Q: The site centres on an aspartate of the target, which three binder side chains reach with hydrogen bonds. The target is a PadR N-terminal domain-containing transcription regulator from Micromonosporaceae, and the binder is a nanobody.

The target sequence is: MVYALDVESLSEQSFLILAALADQPRHGYGLVTEVAAMSQDRIQLRASTLYAALERLTGRGLVEPERDEVENGRLRRYYRLTDTGAAAVQAETERMTTQARAAKQRLARRAQQPAPRLGLSG

The starting nanobody is: QVQLQESGGGLVQPGGSLRLSCAASGSVSLIVSNGWYRQAPGKQRELVAAIASNGYAVYADSVKGRFTISRDNAKNTVYLQMNSLKPEDTAVYYCTANLRRVPGSYWGQGTQVTVSS

Folding the sequences together gives this model.
């Protein structure tokens, strides 16, 4: 009976952007740095990609511009997480943790299997 | 600025249902996100559910499938329908609002929910 909108899955890029905002507001350059750090440098966002993602996430109500500052003659726009954005990070984190636990359990069972007998048959 | 007022809390038996309401007044057209948090005695406040102004809703795993957040734009009211309640859902529930280009969150005063035999 309920027709609430279902949560669209978050891309890894979007998840990391939102996670980088979970503890404090950040400007765009700070977000590039934090996403790179969290992904162990697998994800190095270009500015155009970052700002396109921020525009989409703002349109979905997950982030909101908070303030602008001028630093060394450069305008820096700070973004913050909304409560919907925080809920999205929380939900995705819980989902990932559950999946990681399940995978580790299966790998542990794999490691308990008897070693193959090499050289006995073809 | 906005003002938020929760209502609908109370005492209910396990397995029961309650619907919380959060009525908003003031600059309500600026609201981009609403949330529900809860805090049990001696525990940190936790985010339970949130909904963006476009209807996108997200839930904590502990309540997913049991709780539903919704918004009535005509009444500027956000609801939390709580079904299949458990003793661990006992807490003070707070609603929040995030406003367009305004730092921080606005908070209601809270409403007590007690789930007990």

How do they meet?

A: The structures and binding effects here are all computed, so any of them may be mistaken. Numbering runs sequentially along each chain, not by an antibody scheme. The aspartate is target Asp83, bonded by binder Tyr37 and Thr96 and, at its backbone, by Asn98. Binder Ser33 and CDR2 hold neighbouring target Thr84, while CDR3 runs along target Glu64, Glu66 and Arg80.

Q: Does Val32Phe + Gly55Ala improve or worsen binding?

A: It is predicted to worsen it greatly, leaving no reliable pose. Binder Val32 only grazes target Gly61, Glu64 and Thr82, and Gly55 grazes target Leu5. Both substitutions add bulk and may crowd the interface, but their effects cannot be separated.

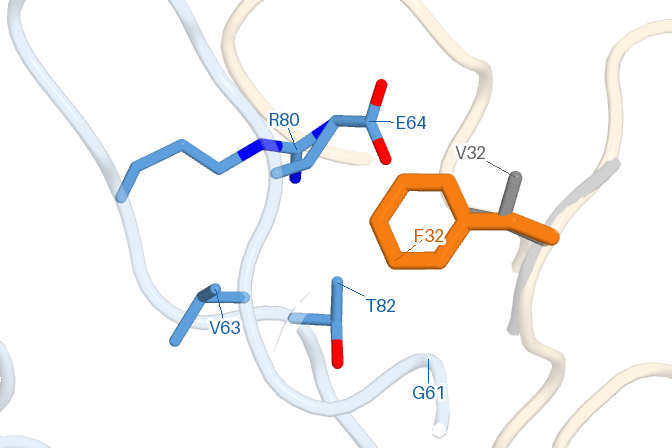
Val32Phe is overlaid on the earlier pose near target Gly61, Glu64 and Thr82, with the old side chain gray, the new one orange and the target blue. Dashes in these pictures mark polar contacts in a single prediction; only those that persist from model to model count as bonds in the text.

Q: Should I expect Asn34Ala + Pro103Met to leave binding intact?

A: Expect a large change for the worse. Binder Asn34 hardly reaches target Thr84, and Pro103 rests on target Glu66. The variant has no dependable placement. Losing proline's rigidity could loosen CDR3, though Asn34 may matter too.

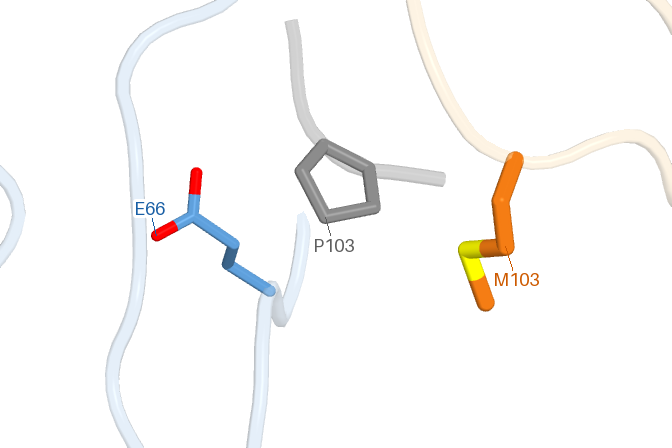
Pro103Met is overlaid on the earlier pose beside target Glu66.

Q: How would you describe the impact of Gly35Gln + Ser105Arg?

A: Most likely very negative. Both small binder residues sit at the fringe of target Asp83. Arginine might seem a natural partner for it, but no convincing complex forms, perhaps because long side chains disturb the bonds already there.

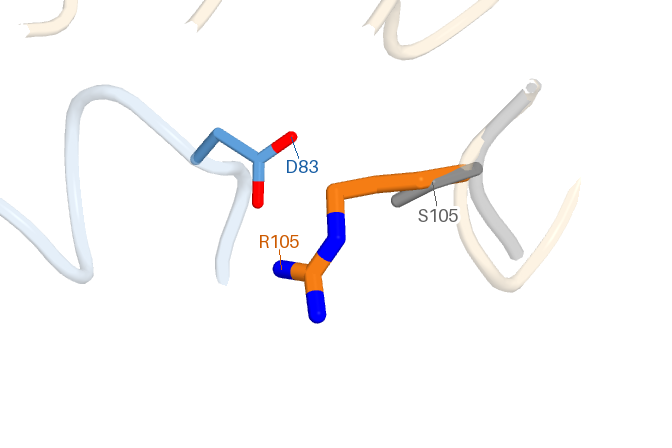
Ser105Arg is overlaid on the earlier pose beside target Asp83.

Q: Does Tyr56Lys help or hurt?

A: Neither; the prediction looks neutral. Binder Tyr56 lies against target Val7, Leu62 and Thr84, whereas Lys56 meets target Val70 in a different pose. That says little about how lysine suits the original site, and the tyrosine stays.

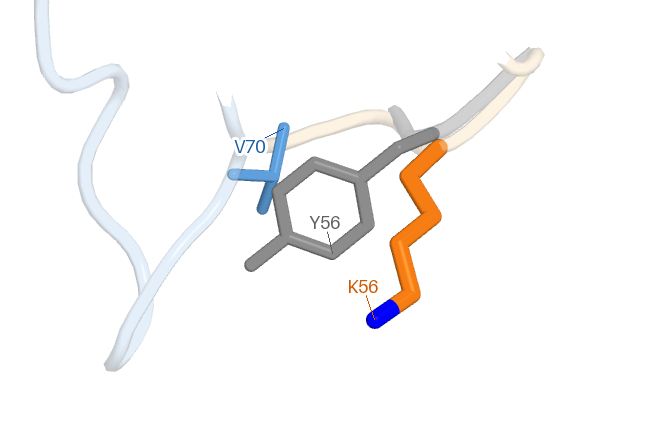
Tyr56Lys appears beside target Val70, with the old binder laid onto the new pose.

Q: Should Ser33Ala + Arg101Gly change binding?

A: Yes, the predicted loss is large, with no credible pose. Binder Ser33 touches target Thr82 and hydrogen-bonds to Thr84's side chain and backbone, using a hydroxyl that alanine lacks. Binder Arg101 bonds through its backbone to target Glu64, and glycine could slacken that loop. Either might be responsible.

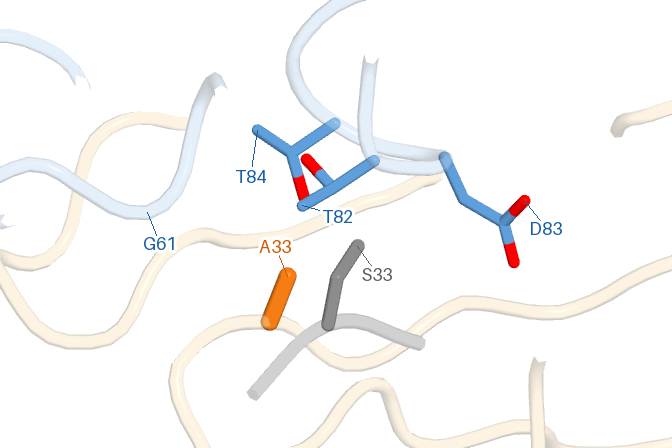
Ser33Ala is shown with target Gly61, Thr82, Asp83 and Thr84.

Q: What is the impact of Tyr59Phe?

A: Negligible, according to the prediction. With or without its hydroxyl, the binder's ring only brushes target Ala91. A few contacts appear elsewhere, near the target's N-terminus, without evident benefit. The working design is still the starting one.

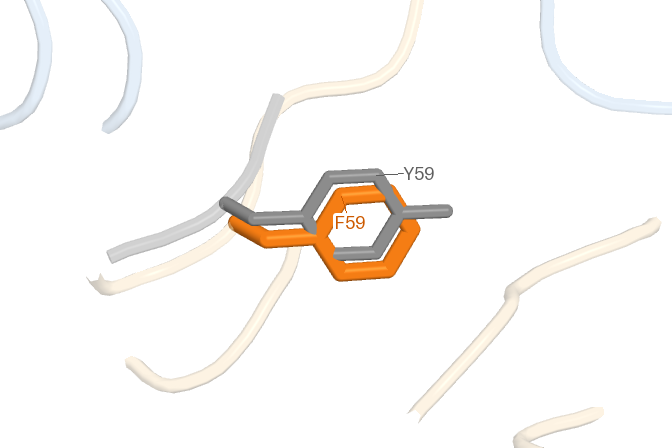
Tyr59Phe is shown with no target residue close enough to draw.

Q: Can you tell me whether Ala52Ser improves or worsens binding?

A: It improves predicted binding and enters the working design. Both binder residues nestle against target Thr84 and bond to it through the backbone. A small polar group plausibly suits this spot, but the unchanged contacts do not explain the gain.

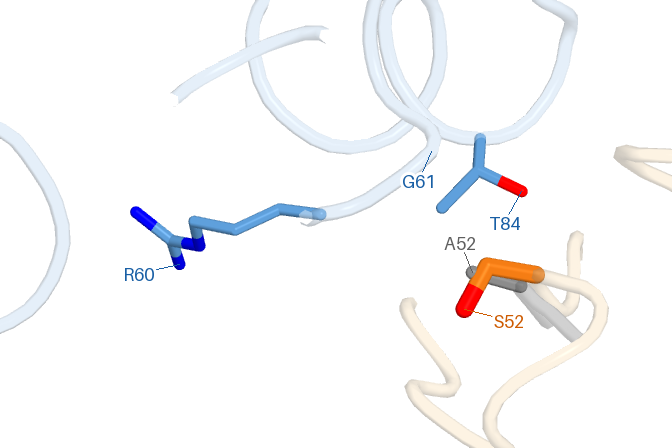
Ala52Ser is shown with target Arg60, Gly61 and Thr84.

Q: Would Ala50Tyr + Arg100Leu leave binding intact?

A: No, it is expected to weaken sharply, and no trustworthy pose emerges. Binder Ala50 fits against target Asp83 and Thr84, where a tyrosine ring probably lacks room. Replacing binder Arg100 also removes a positive charge beside target Glu64, so the cause is uncertain.

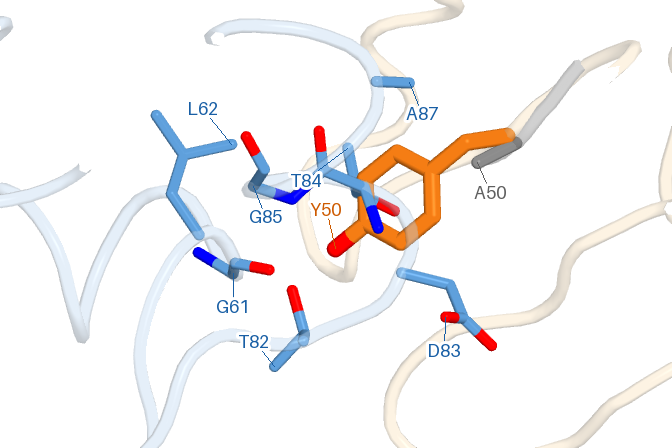
Ala50Tyr is overlaid on the earlier pose among target Asp83, Thr84 and Ala87.

Q: How would you describe the impact of Asn98Arg?

A: Strongly negative, most likely. Binder Asn98 tucks against target Arg80 and Thr82 and bonds to the backbone of Asp83. Arginine is much longer and would bring positive charge near Arg80, which may be why the variant finds no reliable placement.

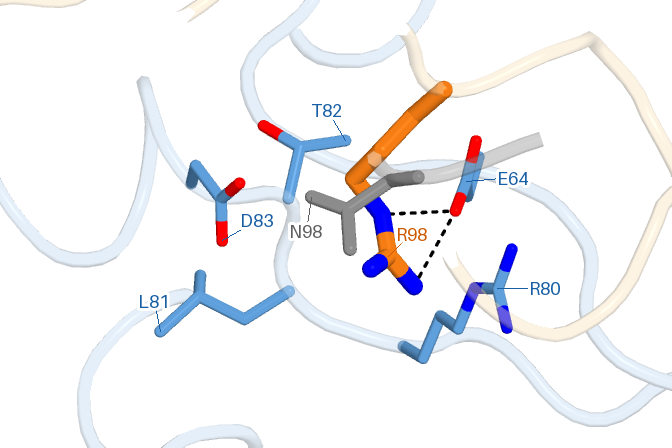
Asn98Arg is shown with target Arg80, Thr82 and Asp83.

Q: Is binding better or worse with Val58Phe + Tyr59Phe?

A: Better in the prediction, and both join Ser52 in the working design. Binder Val58 touches just target Ala87, while Phe58 spreads across target Leu5, Val7, Thr84, Ala87 and Ala88, a largely nonpolar patch suited to a ring. Binder Phe59 still only skims target Ala91, so position 58 is the likelier source. Binder Ser52 also gains a hydrogen bond to the backbone of target Arg60.

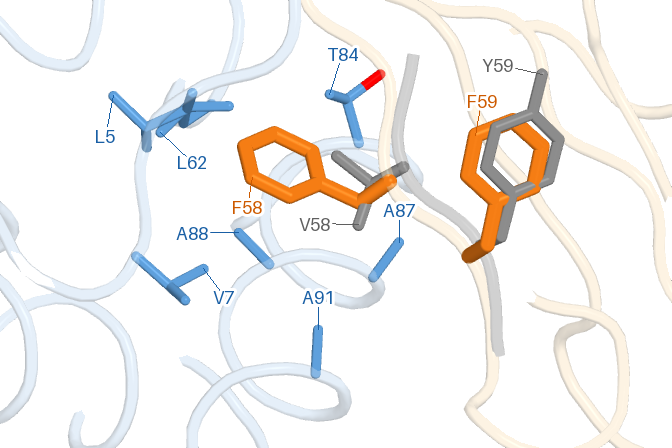
Val58Phe + Tyr59Phe is shown with target Leu5, Val7, Thr84, Ala87, Ala88 and Ala91.

Q: Should I expect Asn98Arg to change binding in this updated design?

A: Yes, it is again predicted to be far worse, without a dependable pose. Binder Asn98 has the same contacts with target Arg80, Thr82 and Asp83, and the CDR2 substitutions apparently cannot compensate for replacing it.

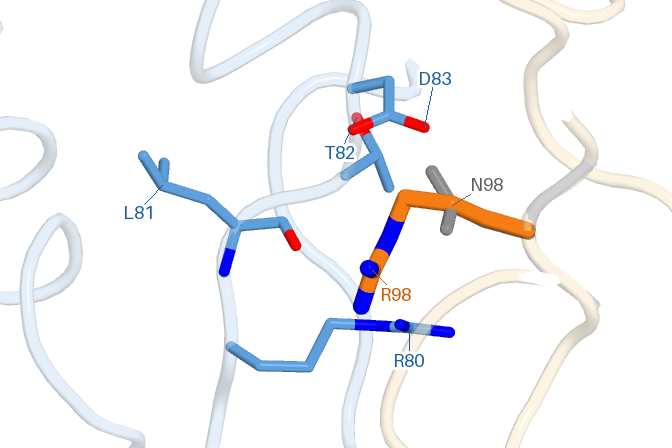
Asn98Arg is overlaid on the earlier pose beside target Arg80, Thr82 and Asp83.

Q: What is the impact of the reversal Phe59Tyr?

A: Probably negligible. Either ring at binder position 59 scarcely meets target Ala91, though binder Phe58 now also touches target Leu62. This isolates Val58Phe as the source of the earlier predicted gain. The working design keeps Phe59.

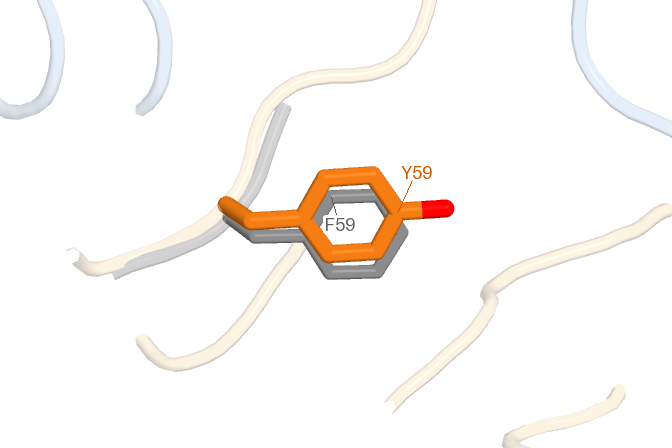
Phe59Tyr is shown with no target residue near enough to include.

Q: Does Ser52Pro + Pro103Val improve or worsen binding?

A: It worsens predicted binding severely, and no convincing complex remains. Binder Ser52 bonds to target Arg60 and Thr84 and touches Gly61. Proline has neither a hydroxyl nor a backbone NH to offer. Binder Pro103, against target Glu66, is replaced too, so neither substitution can be singled out.

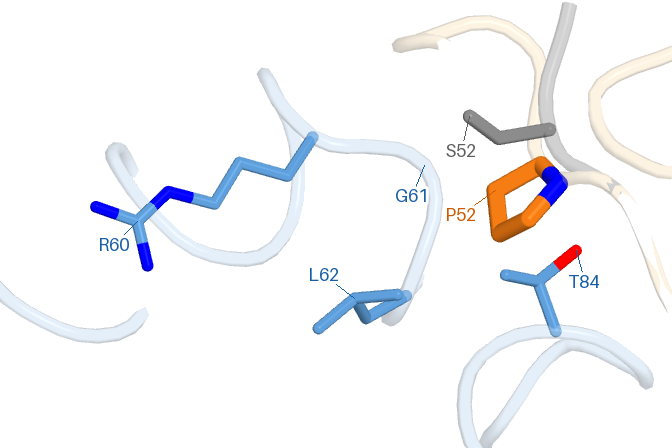
Ser52Pro is overlaid on the earlier pose near target Arg60, Gly61 and Thr84.

Q: Should I expect Ala50Ser to leave binding intact?

A: No, expect a large loss, with no credible pose. Binder Ala50 sets its methyl against target Asp83 and Thr84. Even an added hydroxyl may be too bulky there, or be buried without a partner. A snug fit would also agree with the earlier Tyr50 result.

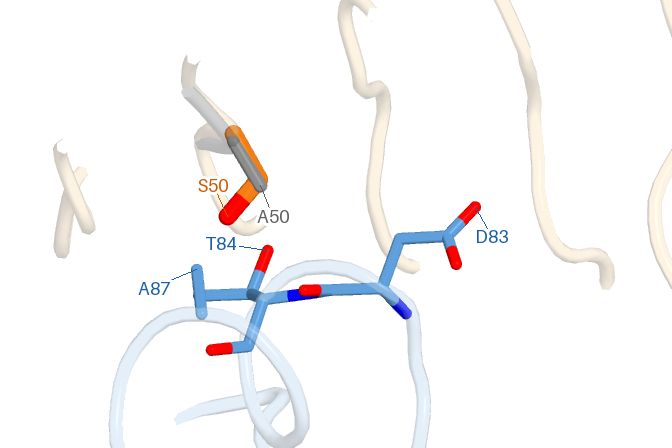
Ala50Ser is overlaid on the earlier pose near target Asp83, Thr84 and Ala87.

Q: How would you describe the impact of Tyr56Ile + Pro103Asn?

A: Negative, most likely. Binder Tyr56 now covers target Tyr3, Leu5 and Arg60, while the smaller isoleucine reaches only Arg60. Binder Asn103 adds a hydrogen bond to target Glu66, but binder Arg101 loses its backbone bond to target Glu64. The new bond seems insufficient to offset these losses.

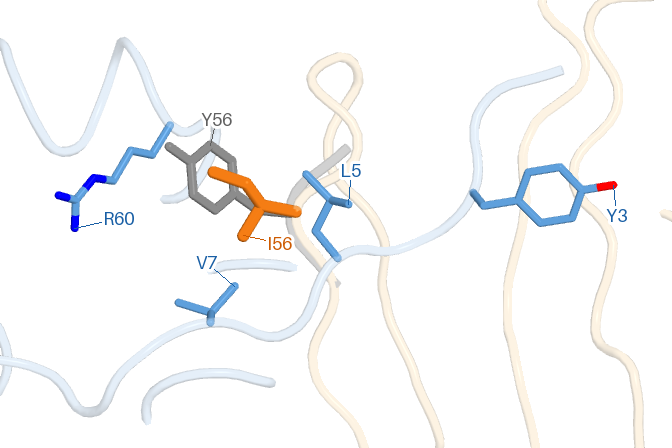
Tyr56Ile is shown with target Tyr3, Leu5, Val7 and Arg60.

Q: Does Leu99Phe help or hurt?

A: Neither, by the prediction, and it is not kept. Binder position 99 holds target Arg80 through its backbone, which either residue can do. The framework gains contacts with target Met1 and Tyr3 while binder Arg100 leaves target Glu64, with little net effect.

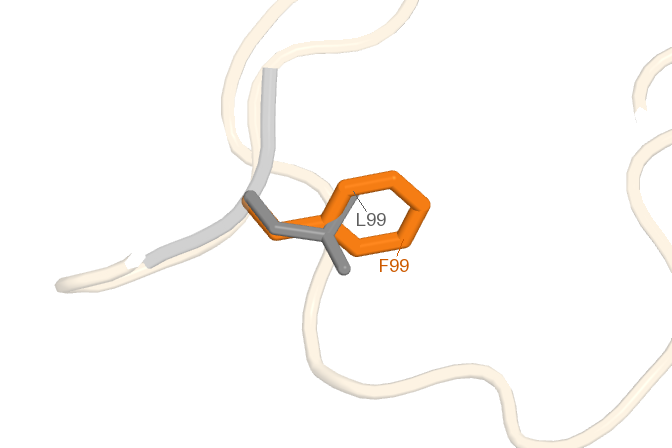
Leu99Phe is shown with no target residue within drawing range.

Q: Should Ser52Asn + Phe58His change binding?

A: Yes, it is predicted to become much worse. Binder Asn52 keeps serine's contacts, but His58 loses target Leu5 and Thr84, and binder Tyr56 slips off target Arg60. A smaller, more polar ring probably suits the nonpolar patch less well, although asparagine's extra bulk may contribute.

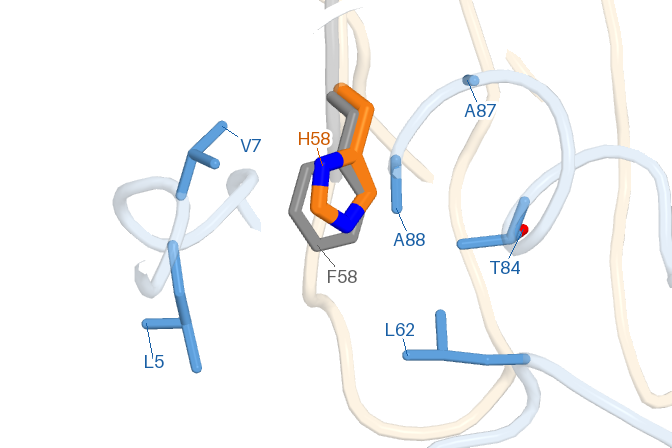
Phe58His is shown with target Leu5, Val7, Thr84, Ala87 and Ala88.

Q: What is the impact of Ser33Asp + Thr96Lys?

A: Negative in the prediction. Binder Lys96 replaces threonine's hydrogen bond to target Asp83 with a salt bridge, and binder Asp33 adds bonds to target Thr82 and Asp83. However, Asp33 puts like charge beside Asp83, binder Ile51 loses its bond to target Thr84, and binder Asn98 loses its hold on Thr82 and Asp83. The charges seem to disrupt more than they add.

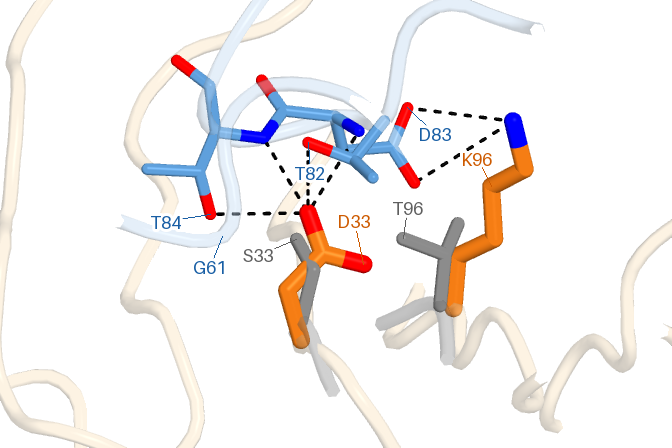
Ser33Asp + Thr96Lys is shown with target Gly61, Thr82, Asp83 and Thr84.

Q: Can you tell me whether Arg101Trp improves or worsens binding?

A: Neither; it is modelled as neutral, so arginine stays. Binder Arg101 has a backbone bond to target Glu64 and a salt bridge to Asp68, but sits near positive Arg77. Tryptophan instead lies across target Pro65 through Asp68 and against Arg77. Broader contact and relief from repulsion may balance the lost bonds.

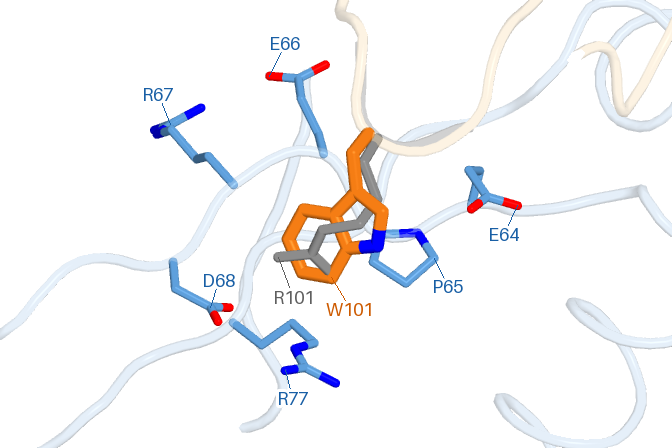
Arg101Trp is shown with target Glu64, Pro65, Glu66, Arg67, Asp68 and Arg77.

Q: Which design is best overall?

A: The one carrying Ala52Ser + Val58Phe + Tyr59Phe. Its predicted binding is far better than the start's, and its interface is modelled with confidence.

Its sequence is: QVQLQESGGGLVQPGGSLRLSCAASGSVSLIVSNGWYRQAPGKQRELVAAISSNGYAFFADSVKGRFTISRDNAKNTVYLQMNSLKPEDTAVYYCTANLRRVPGSYWGQGTQVTVSS

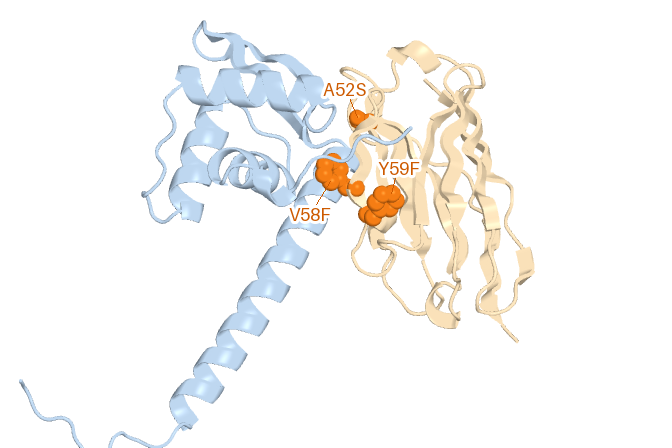
The final complex shows the target in pale blue, the binder in pale orange and the substituted side chains as orange spheres.

Q: What does this target want from a binder?

A: The predictions favor compact, uncharged partners around target Thr82, Asp83 and Thr84. Binder Ser33, Tyr37, Thr96, Asn98 and Ser105 supply hydrogen bonds there, with Ala50 fitted closely alongside. They also favor serine at binder position 52, by target Arg60 and Thr84, and phenylalanine at 58, over target Leu5, Val7, Ala87 and Ala88.

Binder CDR3 holds target Arg80 largely through its backbone, and positions 59, 99 and 101 tolerate the aromatic swaps tried. Tyr56 and Pro103 look worth keeping, though the evidence against replacing them comes from paired substitutions. The predictions argue against enlarging Ala50, putting arginine at 98, or crowding target Asp83 with long or charged side chains, even when a salt bridge is on offer.